The target is an OmpH family outer membrane protein from Sphingomonadales.

Target sequence: MTMLFKTVTAALLLGAAAVPAVAQQLAPPVIVIVDMDRVVNESAAGKQAGTDLQAKAQQLATRRTTLAGQLQTEAQAIGQGQQAKTLVGPALDQRVKAFQDKEAAANAELQRGQEDLGRSRQYVIQQISTAADPIITQVMRERGASIALQKGATLQHTASLEVTNDVIGRLNTSLPKVSITPPAAPAAAAPRN

Starting antibody Fv, numbered sequentially along each chain: VH: EVQLVQSGAEVKKPGSSVKVSCKASGYTFNTYSISWVRQAPGQGLEWMGVIIPIFNTKNYAQKFQGRVTITADESTSTAYMELSSLRSEDTAVYYCARVLNWLSGIFDYWGQGTLVTVSS VL: NFMLTQPHSVSESPGKTVTISCTRSSGSIGSSPVQWYQQRPGSAPTTVIYENSNRPSGVPDRFSGSIDSSSNSASLTISGLKTEDEADYYCQSYLLFKGIVVFGGGTKLTVL

Predicted starting complex, target first:
Amino acid sequence: MTMLFKTVTAALLLGAAAVPAVAQQLAPPVIVIVDMDRVVNESAAGKQAGTDLQAKAQQLATRRTTLAGQLQTEAQAIGQGQQAKTLVGPALDQRVKAFQDKEAAANAELQRGQEDLGRSRQYVIQQISTAADPIITQVMRERGASIALQKGATLQHTASLEVTNDVIGRLNTSLPKVSITPPAAPAAAAPRN
Amino acid sequence: EVQLVQSGAEVKKPGSSVKVSCKASGYTFNTYSISWVRQAPGQGLEWMGVIIPIFNTKNYAQKFQGRVTITADESTSTAYMELSSLRSEDTAVYYCARVLNWLSGIFDYWGQGTLVTVSS
Amino acid sequence: NFMLTQPHSVSESPGKTVTISCTRSSGSIGSSPVQWYQQRPGSAPTTVIYENSNRPSGVPDRFSGSIDSSSNSASLTISGLKTEDEADYYCQSYLLFKGIVVFGGGTKLTVL
Repeated sequence: MTMLFKTVTAALLLGAAAVPAVAQQLAPPVIVIVDMDRVVNESAAGKQAGTDLQAKAQQLATRRTTLAGQLQTEAQAIGQGQQAKTLVGPALDQRVKAFQDKEAAANAELQRGQEDLGRSRQYVIQQISTAADPIITQVMRERGASIALQKGATLQHTASLEVTNDVIGRLNTSLPKVSITPPAAPAAAAPRN
Repeated sequence: EVQLVQSGAEVKKPGSSVKVSCKASGYTFNTYSISWVRQAPGQGLEWMGVIIPIFNTKNYAQKFQGRVTITADESTSTAYMELSSLRSEDTAVYYCARVLNWLSGIFDYWGQGTLVTVSS
Repeated sequence: NFMLTQPHSVSESPGKTVTISCTRSSGSIGSSPVQWYQQRPGSAPTTVIYENSNRPSGVPDRFSGSIDSSSNSASLTISGLKTEDEADYYCQSYLLFKGIVVFGGGTKLTVL
């Protein structure tokens, strides 16, 4: 009795097994365009951060002027001593070496300041991009979009596809300001016993 | 008063060299850098290089590396720019300029310019 | 390295205000100080602005300079425009490590 049922079951399985494998065609895509450069530069947070970054850049420029003035004064002292023949031989060599060391230190300080400014700029972009991600997703849902493209990834697009102003408007509500100061490196965790 | 007075205009043949002088007055010559800038007819300003006379330190724009030599004579307070292997496109007004401060590319005083014409 | 882009020409009437832009192609405009030079026809350039906004002694206070991080540009503004202001204007910057200087292409200012 059990063997006859196995044979009949095998015949029925041939008719049923083909149905679930058919893949549907993808729905036509609905595309929106976001200009992330505008989101960063034209949002309230972007404008506020731009002002703060400009102030930081001006402080660096002022510091450079101060250091340059100090080196100029020392160069003049060395040059006047050479010209008057009051600074010669090993004393001159010592003074020139000390000047070169001061110049190297000034360059290193200014380079660190320029790098800090670059880190601050990247931190601003990171904060704005992170806040914009869920906003873009919500705009996509509301518009029925299947993909959002960065404007720079396109050669041309129609204006009706661009949702940049909508993203900026929502971002101004959810993230009206950002910090230009990246968080400090995390402190080393103490071992636990 | 700070002044930079340059040598007179020159006419040169292709393949030759030119040496332009820049005599400085009104300050301690060897404590400021001197830069050289040229301007082709109807064109913009183009930086060529710099000398720091006190240390005889020089830096040249990559475009002119190998063709330009910038020197200084502290005893006459004069900087020199020599450009070799001249071509017709080297026809320009050549300026010297004093650098305002150390660590800067800021020019506070300019020479009157020297026209160099390169023609066959 | 970077480029500095200026409009080829600008014009404005006496007594009015003109602004000349200078846009940096890569890196921040605030990374290095910006200078502005005035060059009248047949003359050597002279400095009208240094370190973004400072005027040398003898330059009228109607000349002003600024930078703007959001457009990555510097601006020279001349208010109370006079016919003697008709000249070519060059922006200039440099890399913090000495020896590399970059000029903008220049802007011809016409005072009509």

All structures and changes in binding described here are predictions, not measurements.

## Round 1

Does heavy p.Thr31Ser improve complementarity with the target? The threonine lies against target Ala75 and Gln76, and its backbone hydrogen-bonds to target Gln72.

Yes, predicted binding improves greatly, and the edit is kept. Serine hydrogen-bonds to the backbone of target Ala75, while heavy Thr28 replaces heavy Tyr32 in bonding to target Gln76. Shedding a methyl group probably lets the loop settle better against the helix.

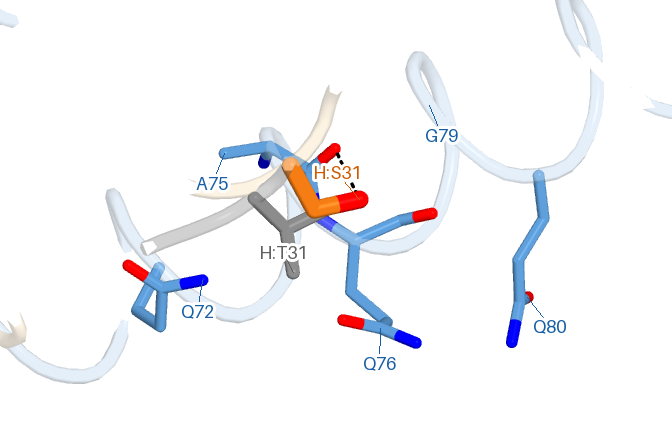
Heavy p.Thr31Ser, with the old side chain gray, the new one orange, and target residues including Gln72, Ala75 and Gln76 blue. Dashes in these pictures mark polar contacts in a single prediction; only those that persist from model to model count as bonds in the text.

## Round 2

Should heavy p.Ser31Thr and p.Ile54Leu with light p.Phe97Glu be avoided? Heavy Ser31 bonds to target Ala75, heavy Ile54 touches target Ala75 and Ile78, and light Phe97 meets target Asn107.

Yes, predicted binding drops below that of the best design so far. Leucine preserves the isoleucine's contacts, but glutamate only grazes the target, and the new bonds from round 1 disappear. Restoring threonine plausibly contributes, though its share cannot be separated.

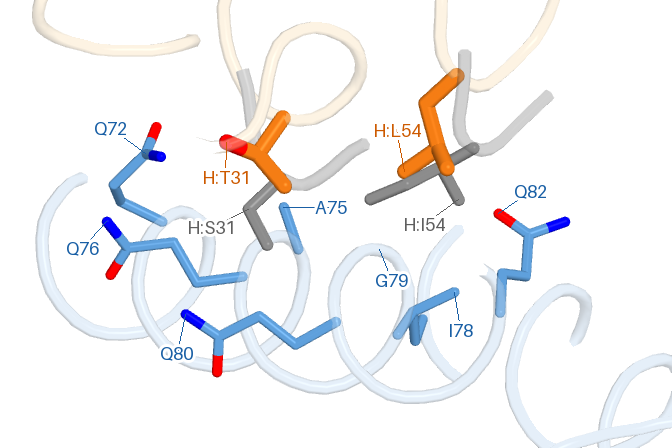
Heavy p.Ser31Thr and p.Ile54Leu beside target Ala75, Gln76 and Ile78.

## Round 3

What is the expected effect of heavy p.Tyr32His and p.Trp102Leu with light p.Ser31Tyr? Heavy Tyr32 touches target Gln72, heavy Trp102 bonds to that glutamine and covers target Leu71, Ala75 and Phe99, and light Ser31 has no stable partner.

They are expected to diminish binding sharply. The new tyrosine reaches target Gln114, but histidine makes little contact and leucine misses target Leu71. The larger aromatic rings probably fill this surface better.

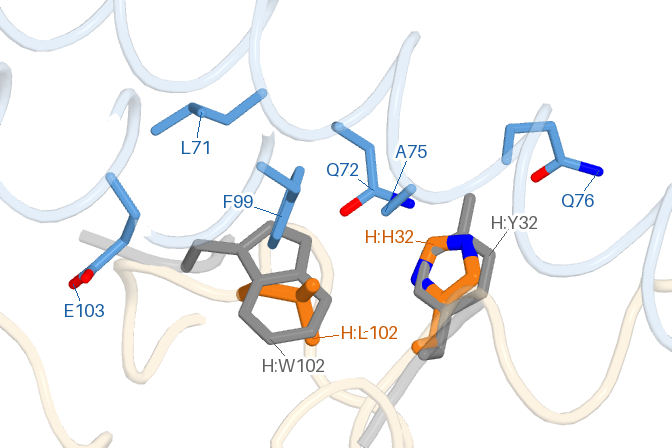
Heavy p.Trp102Leu and p.Tyr32His beside target Leu71, Gln72 and Phe99.

## Round 4

In what direction, if any, would light p.Gly30His move binding? The glycine only brushes target Gln114.

Predicted binding stays about level, so the edit is not kept. Histidine rests against target Gln114, but that contact apparently adds little.

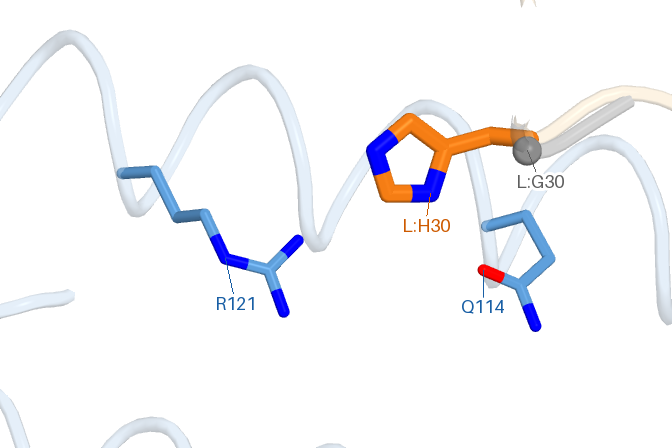
Light p.Gly30His near target Gln114 and Arg121, with the old binder laid onto the new pose.

## Round 5

What do heavy p.Thr28Asn and p.Ser104Asp do to affinity? Heavy Thr28 bonds to target Gln76 and lies along target Gly79 and Gln80, while heavy Ser104 makes no lasting contact.

They lower predicted affinity steeply. Asparagine bonds to target Gln83 instead, aspartate finds no partner, and heavy Ser31 loses its bond to target Ala75. Either the altered loop contacts or the unpaired charge could be responsible.

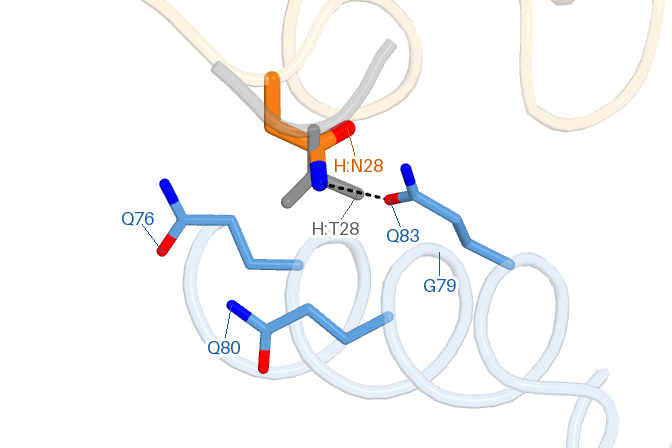
Heavy p.Thr28Asn beside target Gln76, Gly79, Gln80 and Gln83.

## Round 6

Do heavy p.Ser31Thr and p.Leu103Gly make a better binder? The serine bonds to target Ala75. The leucine nestles among target Leu67, Ala68, Leu71 and Ala106, its backbone bonding to target Arg64.

No, the prediction is a worse one. The pose shifts, glycine makes no stable contact, and threonine again lacks the bond to target Ala75. Vacating a hydrophobic patch probably adds to the cost of threonine.

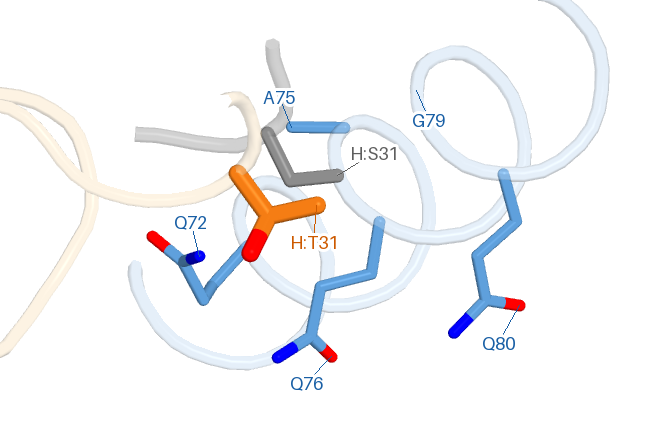
Heavy p.Ser31Thr beside target Gln72, Ala75 and Gln76.

## Round 7

Does light p.Glu51Thr improve the fit at the interface? The glutamate makes only glancing contact with target Thr65.

No, predicted binding worsens greatly. Threonine skims target Ala61 and Thr65, while heavy Thr28, Trp102 and Leu103 lose hydrogen bonds. The local contacts do not explain so large an effect.

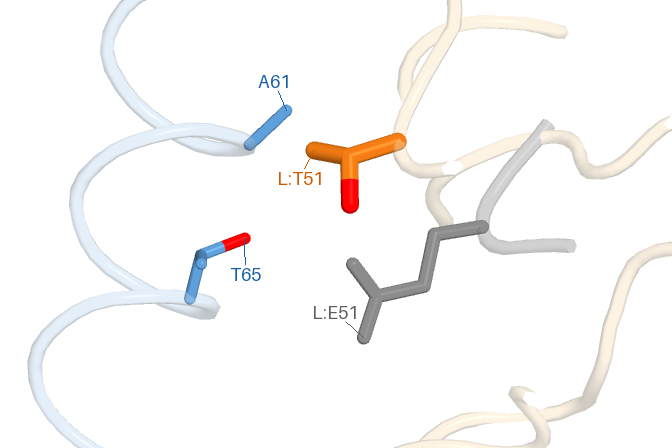
Light p.Glu51Thr beside target Ala61 and Thr65.

## Round 8

Should heavy p.Ser31Asp be avoided? The serine touches target Gln76 and bonds to the backbone of target Ala75.

Yes, computed binding drops sharply. No reliable pose emerges, so the new contacts are unknown. One possible reason is that charged aspartate cannot donate a hydrogen bond as serine's hydroxyl does.

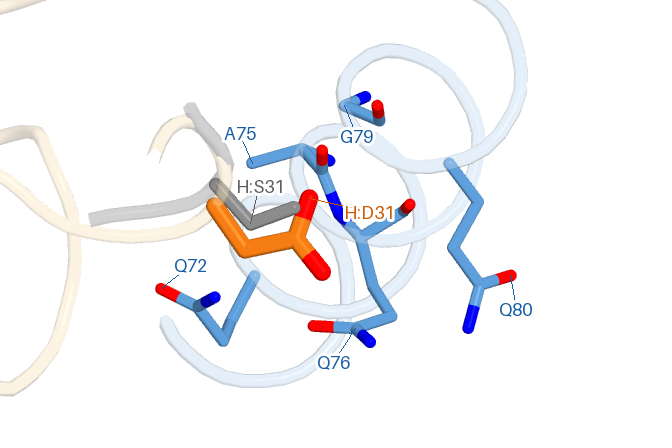
Heavy p.Ser31Asp near target Gln72, Ala75 and Gln76, with the variant laid onto the earlier design's pose.

## Round 9

What effect is expected from heavy p.Leu103Ile with light p.Phe97Leu? Heavy Leu103 fills the patch around target Leu67 and Leu71, and light Phe97 touches target Asn107.

Binding is expected to weaken greatly. Light Leu97 still meets target Asn107, but isoleucine retains only target Leu71 and loses the backbone bond to target Arg64. Branching nearer the backbone may suit this patch poorly, although neither edit is tested alone.

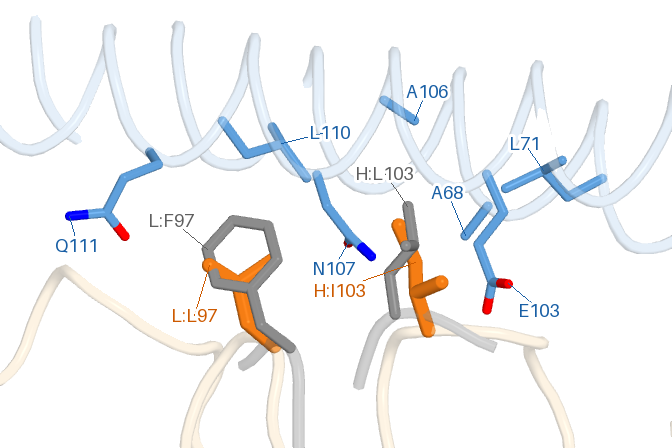
Heavy p.Leu103Ile and light p.Phe97Leu beside target Leu71, Ala106 and Asn107.

## Round 10

Which way, if any, would heavy p.Phe55Ser with light p.Gly30Glu and p.Phe97Gly move binding? Heavy Phe55 covers target Val96, Phe99 and Gln100, light Gly30 grazes target Gln114, and light Phe97 meets target Asn107.

Predicted binding moves upward, and all three edits join the best design so far. Light Glu30 bonds through its backbone to target Gln114, and heavy Glu74 bonds to the backbone of target Gln83. Serine keeps only target Gln100, and glycine scarcely reaches target Asn107. The new bonds may outweigh the lost aromatic packing, but no single edit can be credited.

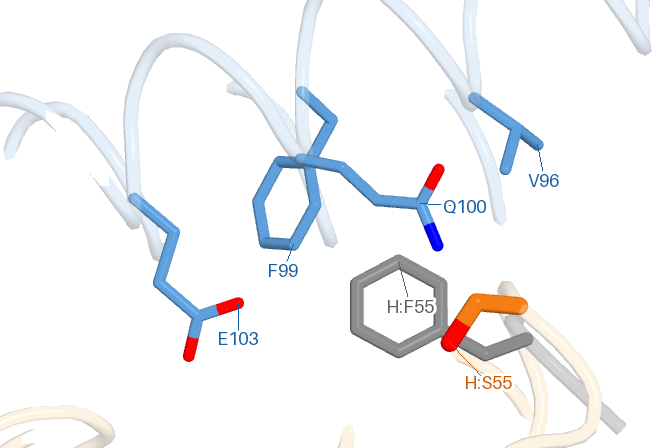
Heavy p.Phe55Ser beside target Val96, Phe99 and Gln100.

## Round 11

What do heavy p.Tyr32Asn and p.Ser55Val with light p.Gly97Gln do to affinity? The old residues touch target Gln72, Gln100 and, faintly, Asn107, respectively.

They lower modelled affinity. Asparagine bonds to target Gln72, valine adds target Val96, and glutamine bonds to target Gln111, yet heavy Ser31 loses its bond to target Ala75. That loss, or the missing tyrosine ring, may outweigh the gains.

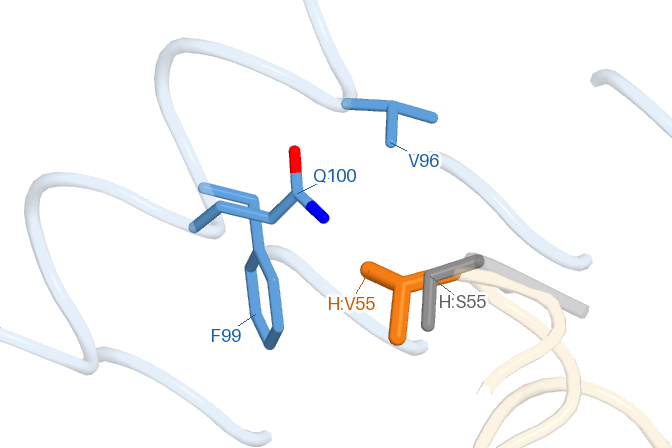
Heavy p.Ser55Val beside target Val96, Phe99 and Gln100.

## Round 12

Do heavy p.Leu100Gly and p.Gly105Arg make a better binder? The leucine just brushes target Gln72, and the glycine has no steady partner.

Yes, they are predicted to, and both are carried forward. Heavy Arg105 forms a salt bridge with target Glu103, while heavy Gly100 makes no lasting contact. Charge pairing is the likely benefit, though removing the leucine may also matter.

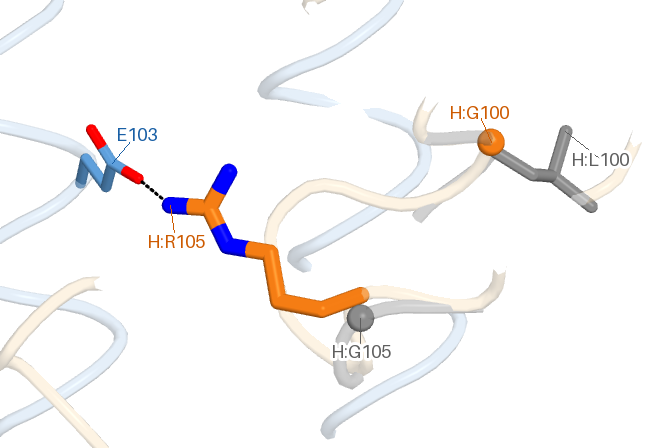
Heavy p.Gly105Arg and p.Leu100Gly with target Glu103.

## Round 13

Does heavy p.Trp102Lys with light p.Glu30Gly and p.Leu96Phe improve complementarity? Heavy Trp102 spans target Leu71, Gln72, Ala75 and Phe99. Light Glu30 bonds to target Gln114 and now pairs with target Arg121, while light Leu96 touches target Asn107 and Gln111.

No, predicted binding worsens. Phenylalanine preserves the leucine's contacts, but lysine keeps only target Phe99, and the salt bridges to target Arg121 and Glu103 vanish. Lost ring packing and lost charge pairing probably both contribute.

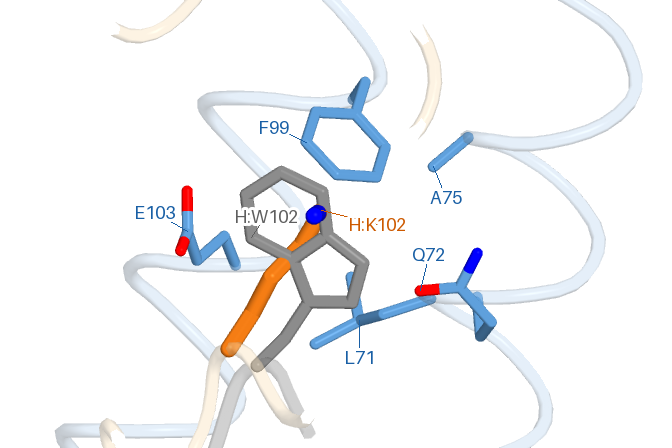
Heavy p.Trp102Lys beside target Leu71, Gln72, Ala75 and Phe99.

## Round 14

Should heavy p.Ser31Pro be avoided? In the best design so far, this serine bonds to target Gln72 and Ala75 and touches target Gln76.

Yes, predicted binding drops. Proline keeps the backbone bond to target Gln72 but merely touches target Ala75, and heavy Thr28 loses its hold on the helix. The missing hydroxyl and the rigid ring are plausible causes.

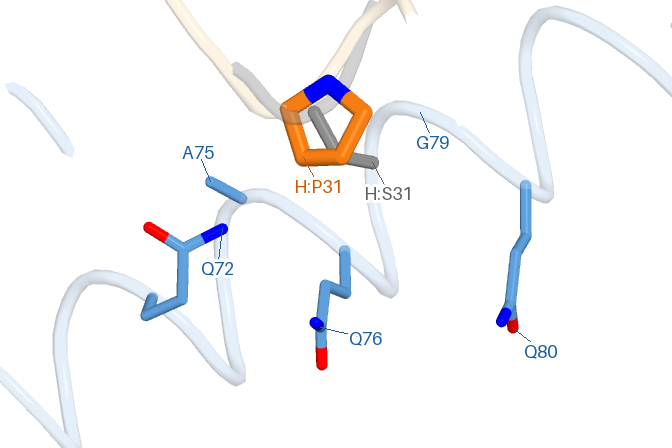
Heavy p.Ser31Pro beside target Gln72, Ala75 and Gln76.

## The resulting design

The best design overall comes from round 12 and is predicted to bind far better than the start, with a confidently modelled interface. It carries heavy p.Thr31Ser, p.Phe55Ser, p.Leu100Gly and p.Gly105Arg, plus light p.Gly30Glu and p.Phe97Gly.

Final sequence: VH: EVQLVQSGAEVKKPGSSVKVSCKASGYTFNSYSISWVRQAPGQGLEWMGVIIPISNTKNYAQKFQGRVTITADESTSTAYMELSSLRSEDTAVYYCARVGNWLSRIFDYWGQGTLVTVSS VL: NFMLTQPHSVSESPGKTVTISCTRSSGSIESSPVQWYQQRPGSAPTTVIYENSNRPSGVPDRFSGSIDSSSNSASLTISGLKTEDEADYYCQSYLLGKGIVVFGGGTKLTVL

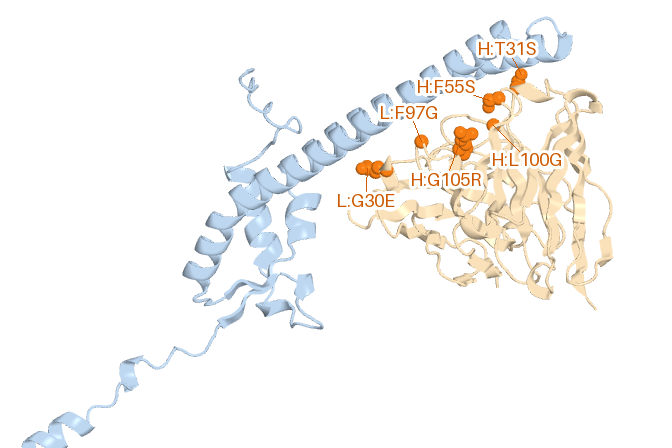
The final complex, with the target pale blue, the binder pale orange, and side chains that differ from the start as orange spheres.

Against this helical target, the predictions favor a hydrophobic center: a broad aromatic ring at heavy Trp102 over target Leu71, Ala75 and Phe99, and heavy Leu103 reaching toward target Leu67 and Ala106. Alongside, they favor small hydroxyl side chains at heavy Ser31 and Thr28, bonding to target Ala75 and Gln76, with the ring of heavy Tyr32 against target Gln72. The serine has the clearest support, from single edits. Complementary charges also appear useful, with heavy Arg105 facing target Glu103 and light Glu30 facing target Arg121, though both arrive with other edits.

The predictions disfavor replacing heavy Ser31 with threonine, aspartate or proline, and light Glu51 with threonine. Combinations that replace heavy Thr28, Tyr32, Trp102 or Leu103 also fare poorly, even when they add contacts elsewhere. By contrast, heavy position 55 and light position 97 can do without aromatic rings in the favored combination.